# A helical minibinder against a bacterial cupin

The surface covered by this binder, on a bacterial cupin domain-containing protein, consists of a long loop and the β-strands beside it. The binder, a helical protein of 89 residues, met that surface with helix 1, helix 5 and a short C-terminal tail. All structures and binding outcomes described here were computed, and none was measured.

Target sequence: MRNESCTFKSLDLNADRTELHDLLKLTGCEVSINNMAPNTQVPFFHYHKENEEVYIVLEGSGFVYADGETIKVEKGSVFRMSPSAKRCIKANENGIRFLCIQCKENSLTQFTYGDGAIDKTIEWKI

Starting binder sequence: SLSEEDREILRNVAEDLRVEFKFAGSDEAAQRAFFDAFADELGLDGLDRERLFELIMSGDEDGVVELFDRAQEAYEKLMKYYYDRYLNI

In the starting model, helix 1 lay along the target's loop from Pro38 to Phe44. Helix 5 touched the same loop and reached target Asp16, while the tail hydrogen-bonded to target Arg17, His46, His48 and Gln102. Each mutant was made from, and compared with, the best binder so far, called the template.

## The loop around target Pro43

With asparagine in place of Asp16 and alanine in place of Glu28 in the binder, predicted affinity went up. Asn16 kept the hydrogen bond to the backbone of target Gln41 and added packing on Thr40, while binder Glu20 no longer lay close to the like charge of the target's own Asp16. Position 28 had no steady contact before or after. Shedding negative charge may have helped, though the mutations were not tested separately. This mutant became the template.

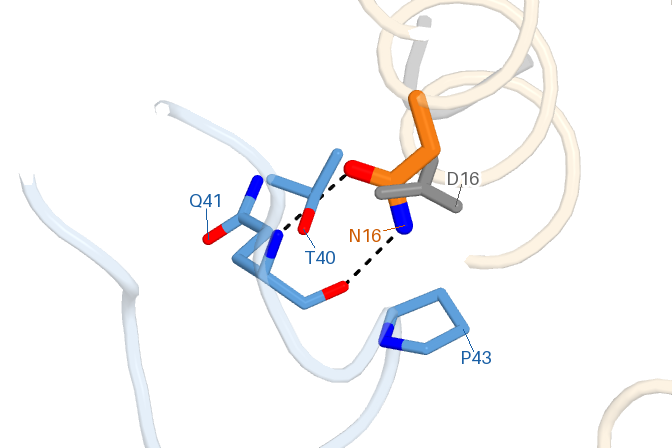
Asparagine in place of binder Asp16 near target Thr40, Gln41 and Pro43, with the old side chain gray, the new one orange and target residues blue. Here and below, any dashes link polar atoms that lie close in one sampled model; the description keeps to bonds found in a majority of the models.

The binder with isoleucine in place of Asn16 and valine in place of Tyr83 was a weaker predicted hit than the template. Ile16 packed on target Gln41 and Pro43 but, lacking a polar group, gave up the hydrogen bond to Gln41. The short Val83 hardly reached target Phe44, against which the tyrosine had rested. Either loss could have contributed.

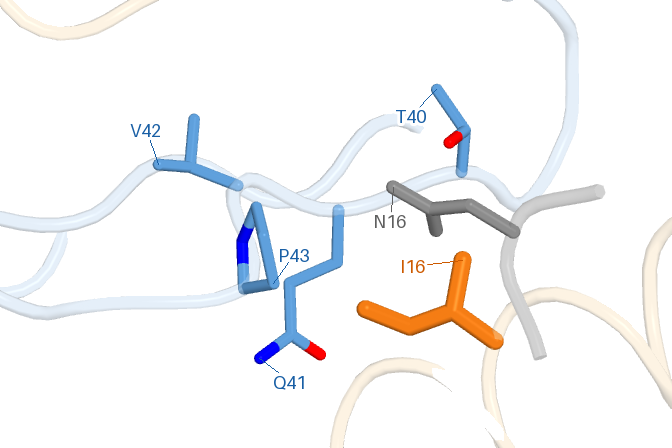
Isoleucine in place of binder Asn16, with target residues Thr40 to Pro43.

What happened to modelled binding with phenylalanine in place of Tyr86 and lysine in place of Leu87 was that it fell. Phe86 still packed on target Met36, Val42, Pro43 and Phe44, and gained a backbone hydrogen bond to His46. Lys87 kept its own backbone bond to target His46 but stopped packing on it. Leucine's branched, nonpolar side chain may suit this spot better, although the missing tyrosine hydroxyl could also have mattered.

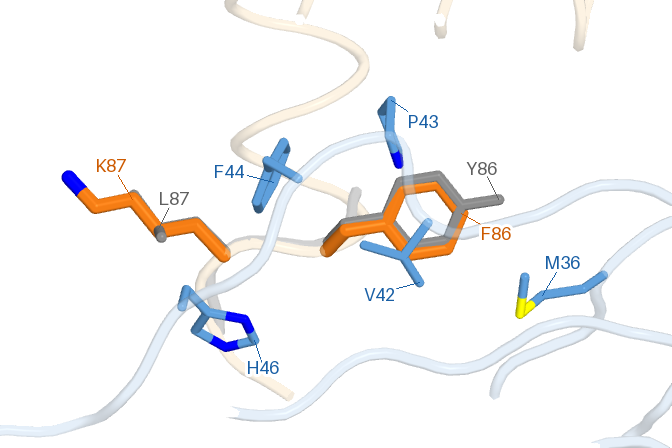
Phenylalanine in place of binder Tyr86 and lysine in place of Leu87, with target Met36, Phe44 and His46.

Computed binding after placing asparagine at Val19 and tyrosine at Phe23 was better than that of the template. Asn19 preserved valine's packing on target Asn39 and added a hydrogen bond to its backbone. Tyr23 touched target Ala37 as well as Pro38, and binder Ile89 gained packing on target Tyr55. An exposed loop backbone offers partners for an amide, which may explain part of the gain. Both mutations were carried forward.

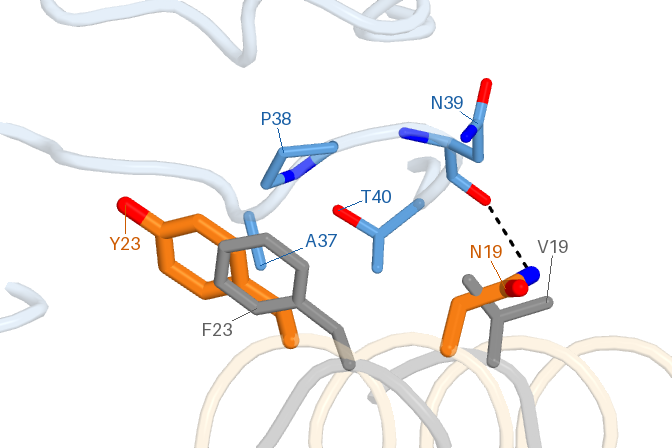
Asparagine in place of binder Val19 and tyrosine in place of Phe23, beside target residues Ala37 to Thr40.

## The tail and the ends of the helices

Under glutamine in place of Asn16 and threonine in place of Ile89, predicted affinity dropped sharply. Gln16 made the same contacts as asparagine. Thr89 still packed on target Tyr55 and Phe98, reached Cys100 and hydrogen-bonded to Arg17, but its backbone bond to Tyr55 disappeared, as did the bond from binder Tyr81 to target Asp16. The contacts hardly account for so large a fall, though a polar hydroxyl among aromatic rings may have been costly.

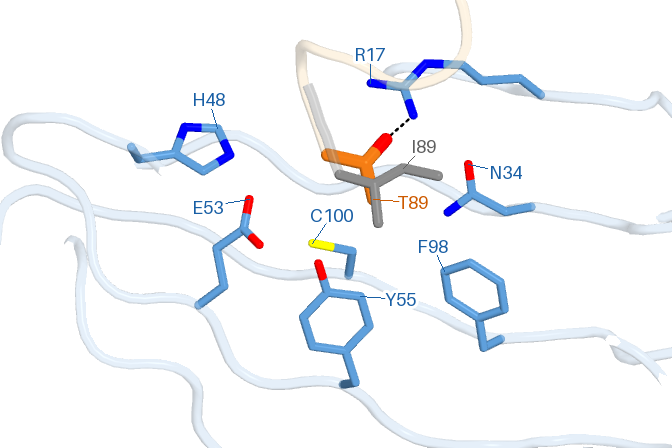
Threonine in place of binder Ile89, among target Arg17, Tyr55, Phe98 and Cys100.

With phenylalanine in place of Ile9 and lysine in place of Asn88, the binder was a weaker hit in the prediction. Phe9 covered target Pro43 and Phe44 as isoleucine had. Lys88 exchanged a side-chain hydrogen bond to target Gln102 for a salt bridge to Glu19. Meanwhile binder Arg85 lost its packing on target Asp16 and its bond to the Asn35 backbone, and binder Tyr81 released Asp16. The new charge pair apparently did not repay these losses.

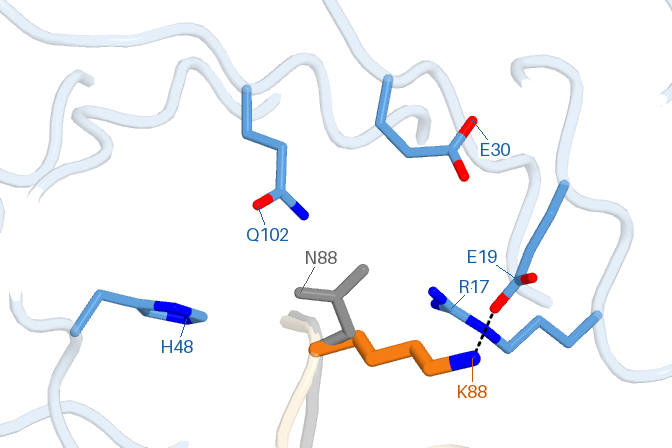
Lysine in place of binder Asn88, with target Arg17, Glu19 and Gln102.

Expected binding fell steeply with asparagine in place of Tyr83 and alanine in place of Arg85. Arginine had packed on target Asp16, formed a salt bridge with it and hydrogen-bonded to the Asn35 backbone, whereas alanine merely grazed target Arg17. Asn83 made little contact with target Phe44, and the bond from binder Tyr81 was lost again. Removing the long, positive side chain was the likelier cause, though it was not isolated.

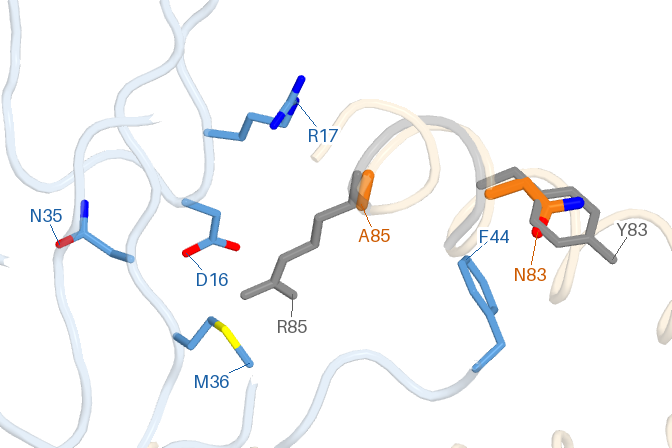
Alanine in place of binder Arg85 and asparagine in place of Tyr83, with target Asp16, Asn35 and Phe44.

With proline in place of Tyr81 and glutamine in place of Tyr82, predicted binding was on par with that of the template, which was retained. Pro81 lost the hydrogen bond to target Asp16, and Gln82 only brushed Pro43, where tyrosine had packed. Binder Asn88 also lost its side-chain bond to target Gln102. Neither tyrosine appeared essential, and even proline, usually disruptive in a helix, was tolerated.

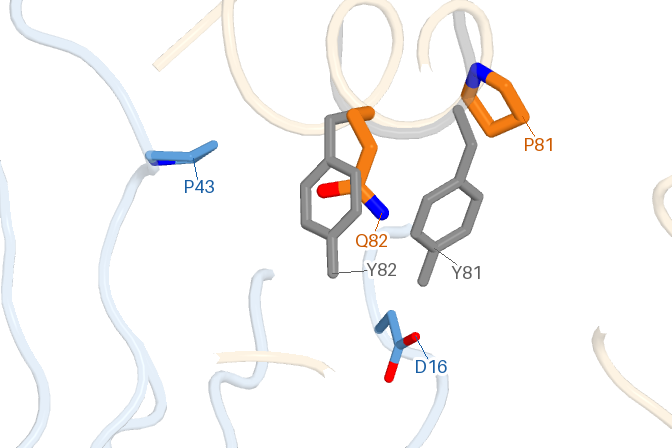
Glutamine in place of binder Tyr82 and proline in place of Tyr81, with target Asp16 and Pro43.

Under glutamate in place of Tyr83 and leucine in place of Ile89, computed affinity held steady, and the template stood. Glu83 scarcely touched target Phe44. Leu89 kept the packing on target Tyr55 and Phe98, added Cys100, and made a backbone hydrogen bond to target Arg87 instead of Tyr55. Either the ring at position 83 mattered little, or leucine made up for its loss.

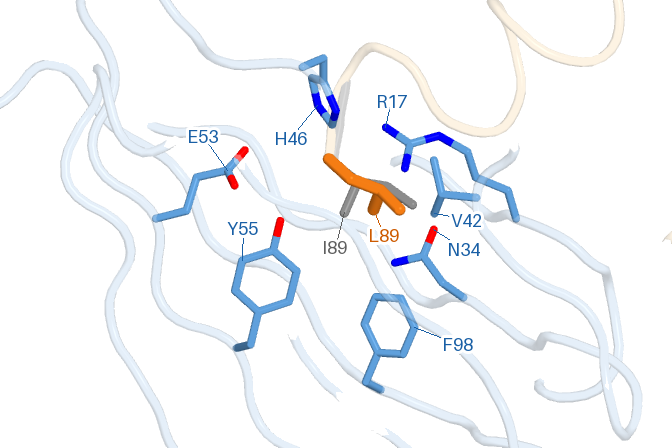
Leucine in place of binder Ile89, with target His46, Tyr55 and Phe98.

The binder carrying leucine in place of both Asn12 and Asn88 was predicted to be a weaker hit. Leu12 packed on target Gln41 and Pro43 but lost the hydrogen bond to the Pro43 backbone. Leu88 leaned on target Arg17 and kept only the backbone bond to Gln102. Each mutation traded an amide's hydrogen bond for nonpolar contact, probably a poor exchange beside polar target groups.

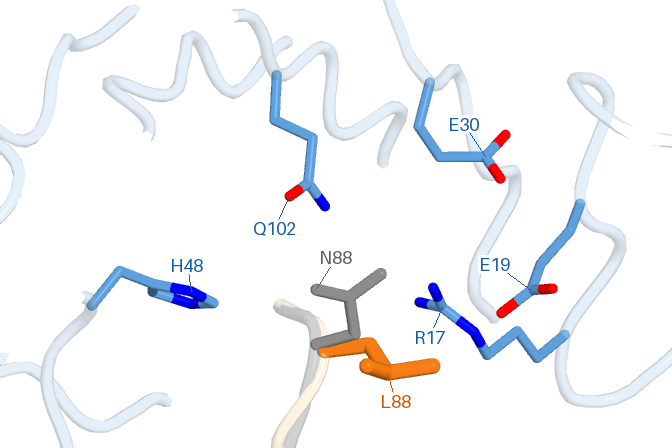
Leucine in place of binder Asn88, with target Arg17, Glu19 and Gln102.

## The patch at target Phe44 and the neighbouring strands

Modelled binding went down with glutamine in place of Glu20 and arginine in place of Tyr86. Gln20 only skimmed target Ala37 and Thr40, whereas glutamate had packed on Thr40. Arg86 lost the ring's contacts with target Met36 and Pro43 and bonded to the Asn35 backbone, which binder Arg85 then released. A flexible, charged side chain seemed a poor substitute for a ring on this nonpolar patch.

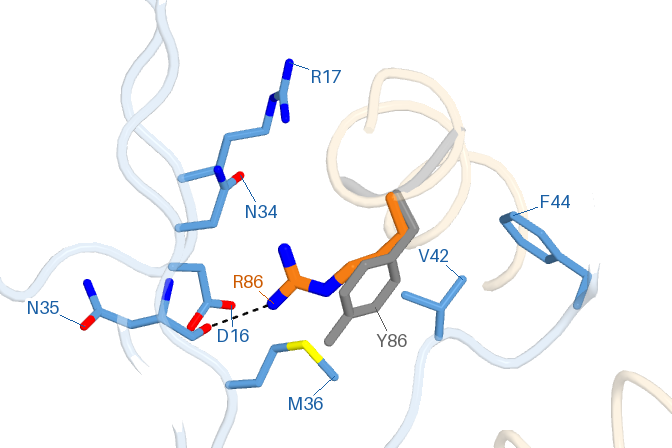
Arginine in place of binder Tyr86, with target Asn35, Met36, Val42 and Phe44.

After the introduction of aspartate in place of Glu20 and phenylalanine in place of Leu87, predicted binding was worse than that of the template. The shorter Asp20 made only glancing contact with target Ala37 and Thr40. Phe87 reproduced leucine's contacts with target Phe44 and His46. Apart from the weakened packing on Thr40, the contacts offered no explanation.

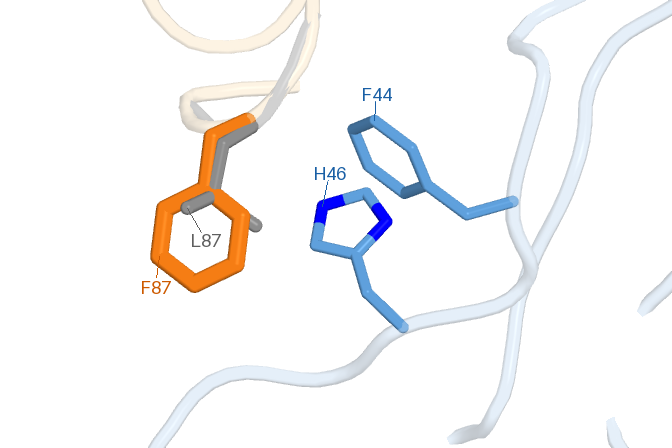
Phenylalanine in place of binder Leu87, beside target Phe44 and His46.

Under tyrosine in place of Asn16 and serine in place of Ile89, expected affinity went down a long way. The mutant could not be placed reliably on the target, so its contacts were unknown. Serine may have been too small and polar to replace isoleucine against target Tyr55 and Phe98, and tyrosine may have crowded the loop at Gln41.

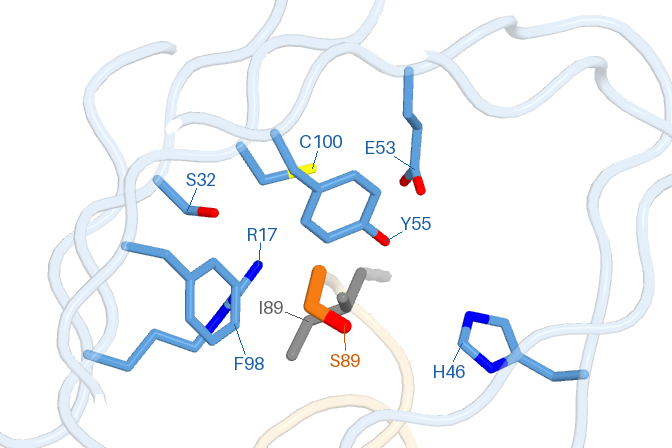
Serine in place of binder Ile89, with target Arg17, Tyr55 and Phe98.

The binder with glutamine in place of Tyr86 and tyrosine in place of Ile89 was a far weaker predicted hit. Gln86 lost contact with target Met36. Tyr89 still touched target Phe98 but left Tyr55 for Arg17, Asn34 and Val42, and lost its backbone bond to His46. Binder Tyr81 and Arg85 also lost contacts around target Asp16 and Asn35, suggesting that the bulky terminal ring had shifted this end of the binder.

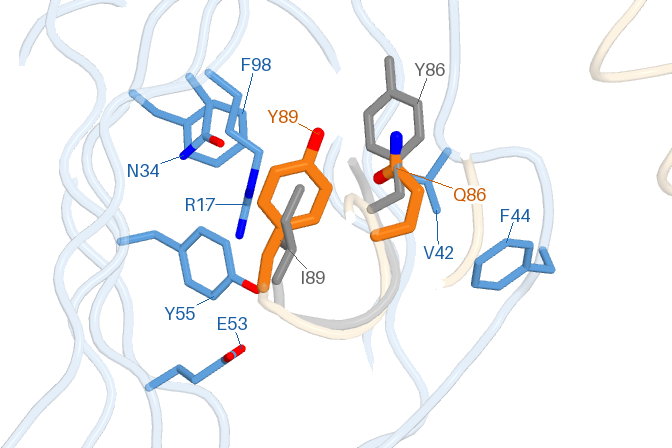
Tyrosine in place of binder Ile89 and glutamine in place of Tyr86, with target Arg17, Val42, Tyr55 and Phe98.

With proline in place of Tyr83 and glutamate in place of Arg85, computed binding fell greatly. No trustworthy arrangement of the complex emerged. Glutamate would put a negative charge where arginine had paired with target Asp16, and proline could distort helix 5 as well as forfeit the packing on target Phe44.

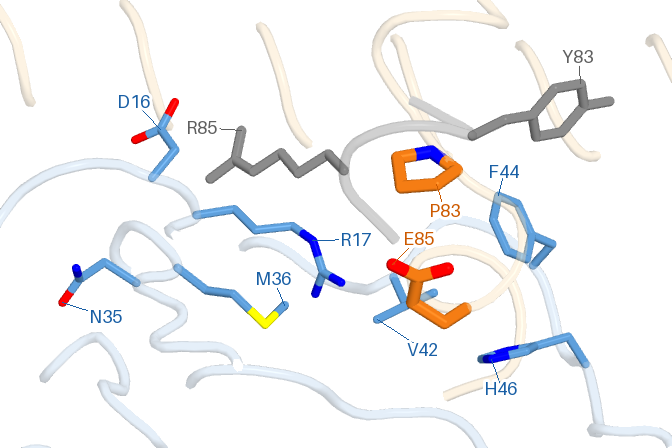
Glutamate in place of binder Arg85 and proline in place of Tyr83, laid onto the template's pose near target Asp16, Asn35 and Phe44.

With glutamine in place of Tyr82 and leucine in place of Ile89, predicted binding was better than that of the template, and both mutations were kept. Gln82 lightly touched target Pro43 and Phe44. Leu89 packed on target Phe98, left Tyr55, and made backbone hydrogen bonds to His46, His48 and Arg87. Each mutation had appeared earlier in a neutral pair, so neither could be credited alone. The new bond to target Arg87 may have helped once Tyr81 and Tyr83 were both intact.

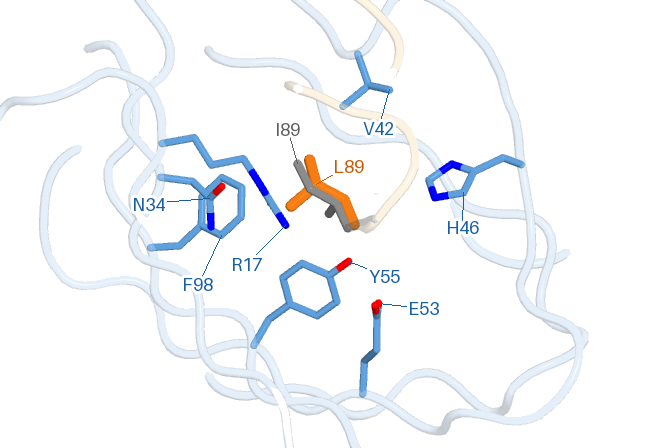
Leucine in place of binder Ile89, with target Arg17, His46, Tyr55 and Phe98.

## What the target wants from a binder

The best design overall carried Asn16, Asn19, Tyr23, Ala28, Gln82 and Leu89. It was predicted to bind far better than the starting binder, and its interface was modelled with confidence.

Final binder sequence: SLSEEDREILRNVAENLRNEFKYAGSDAAAQRAFFDAFADELGLDGLDRERLFELIMSGDEDGVVELFDRAQEAYEKLMKYQYDRYLNL

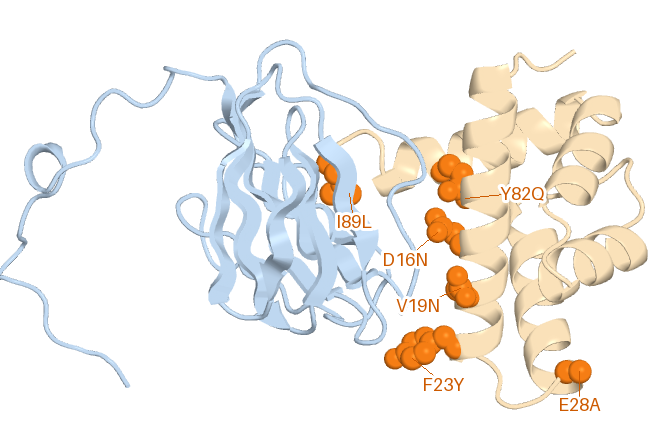
The final complex, with the target pale blue, the binder pale orange and side chains that differ from the start shown as orange spheres.

Because mutations came in pairs, the preferences of single positions remain inferences. Along helix 1, the predictions favored asparagine at binder positions 12, 16 and 19, where short amides bonded to the backbone of target Pro43, Gln41 and Asn39, with tyrosine at 23 resting on target Pro38. At the other end, they favored Arg85 opposite target Asp16, Tyr86 across the patch from target Met36 to Phe44, Leu87 against target His46, and Asn88 bonded to target Gln102. Position 89 did best with leucine or isoleucine against target Phe98, its backbone bonded to target His46 and His48. Binder positions 81 to 83 tolerated some replacements.

The predictions argued against removing or reversing the charge at 85, replacing Tyr86, trading the hydrogen-bonding asparagines for nonpolar residues, and ending the chain with a small polar or bulky aromatic side chain.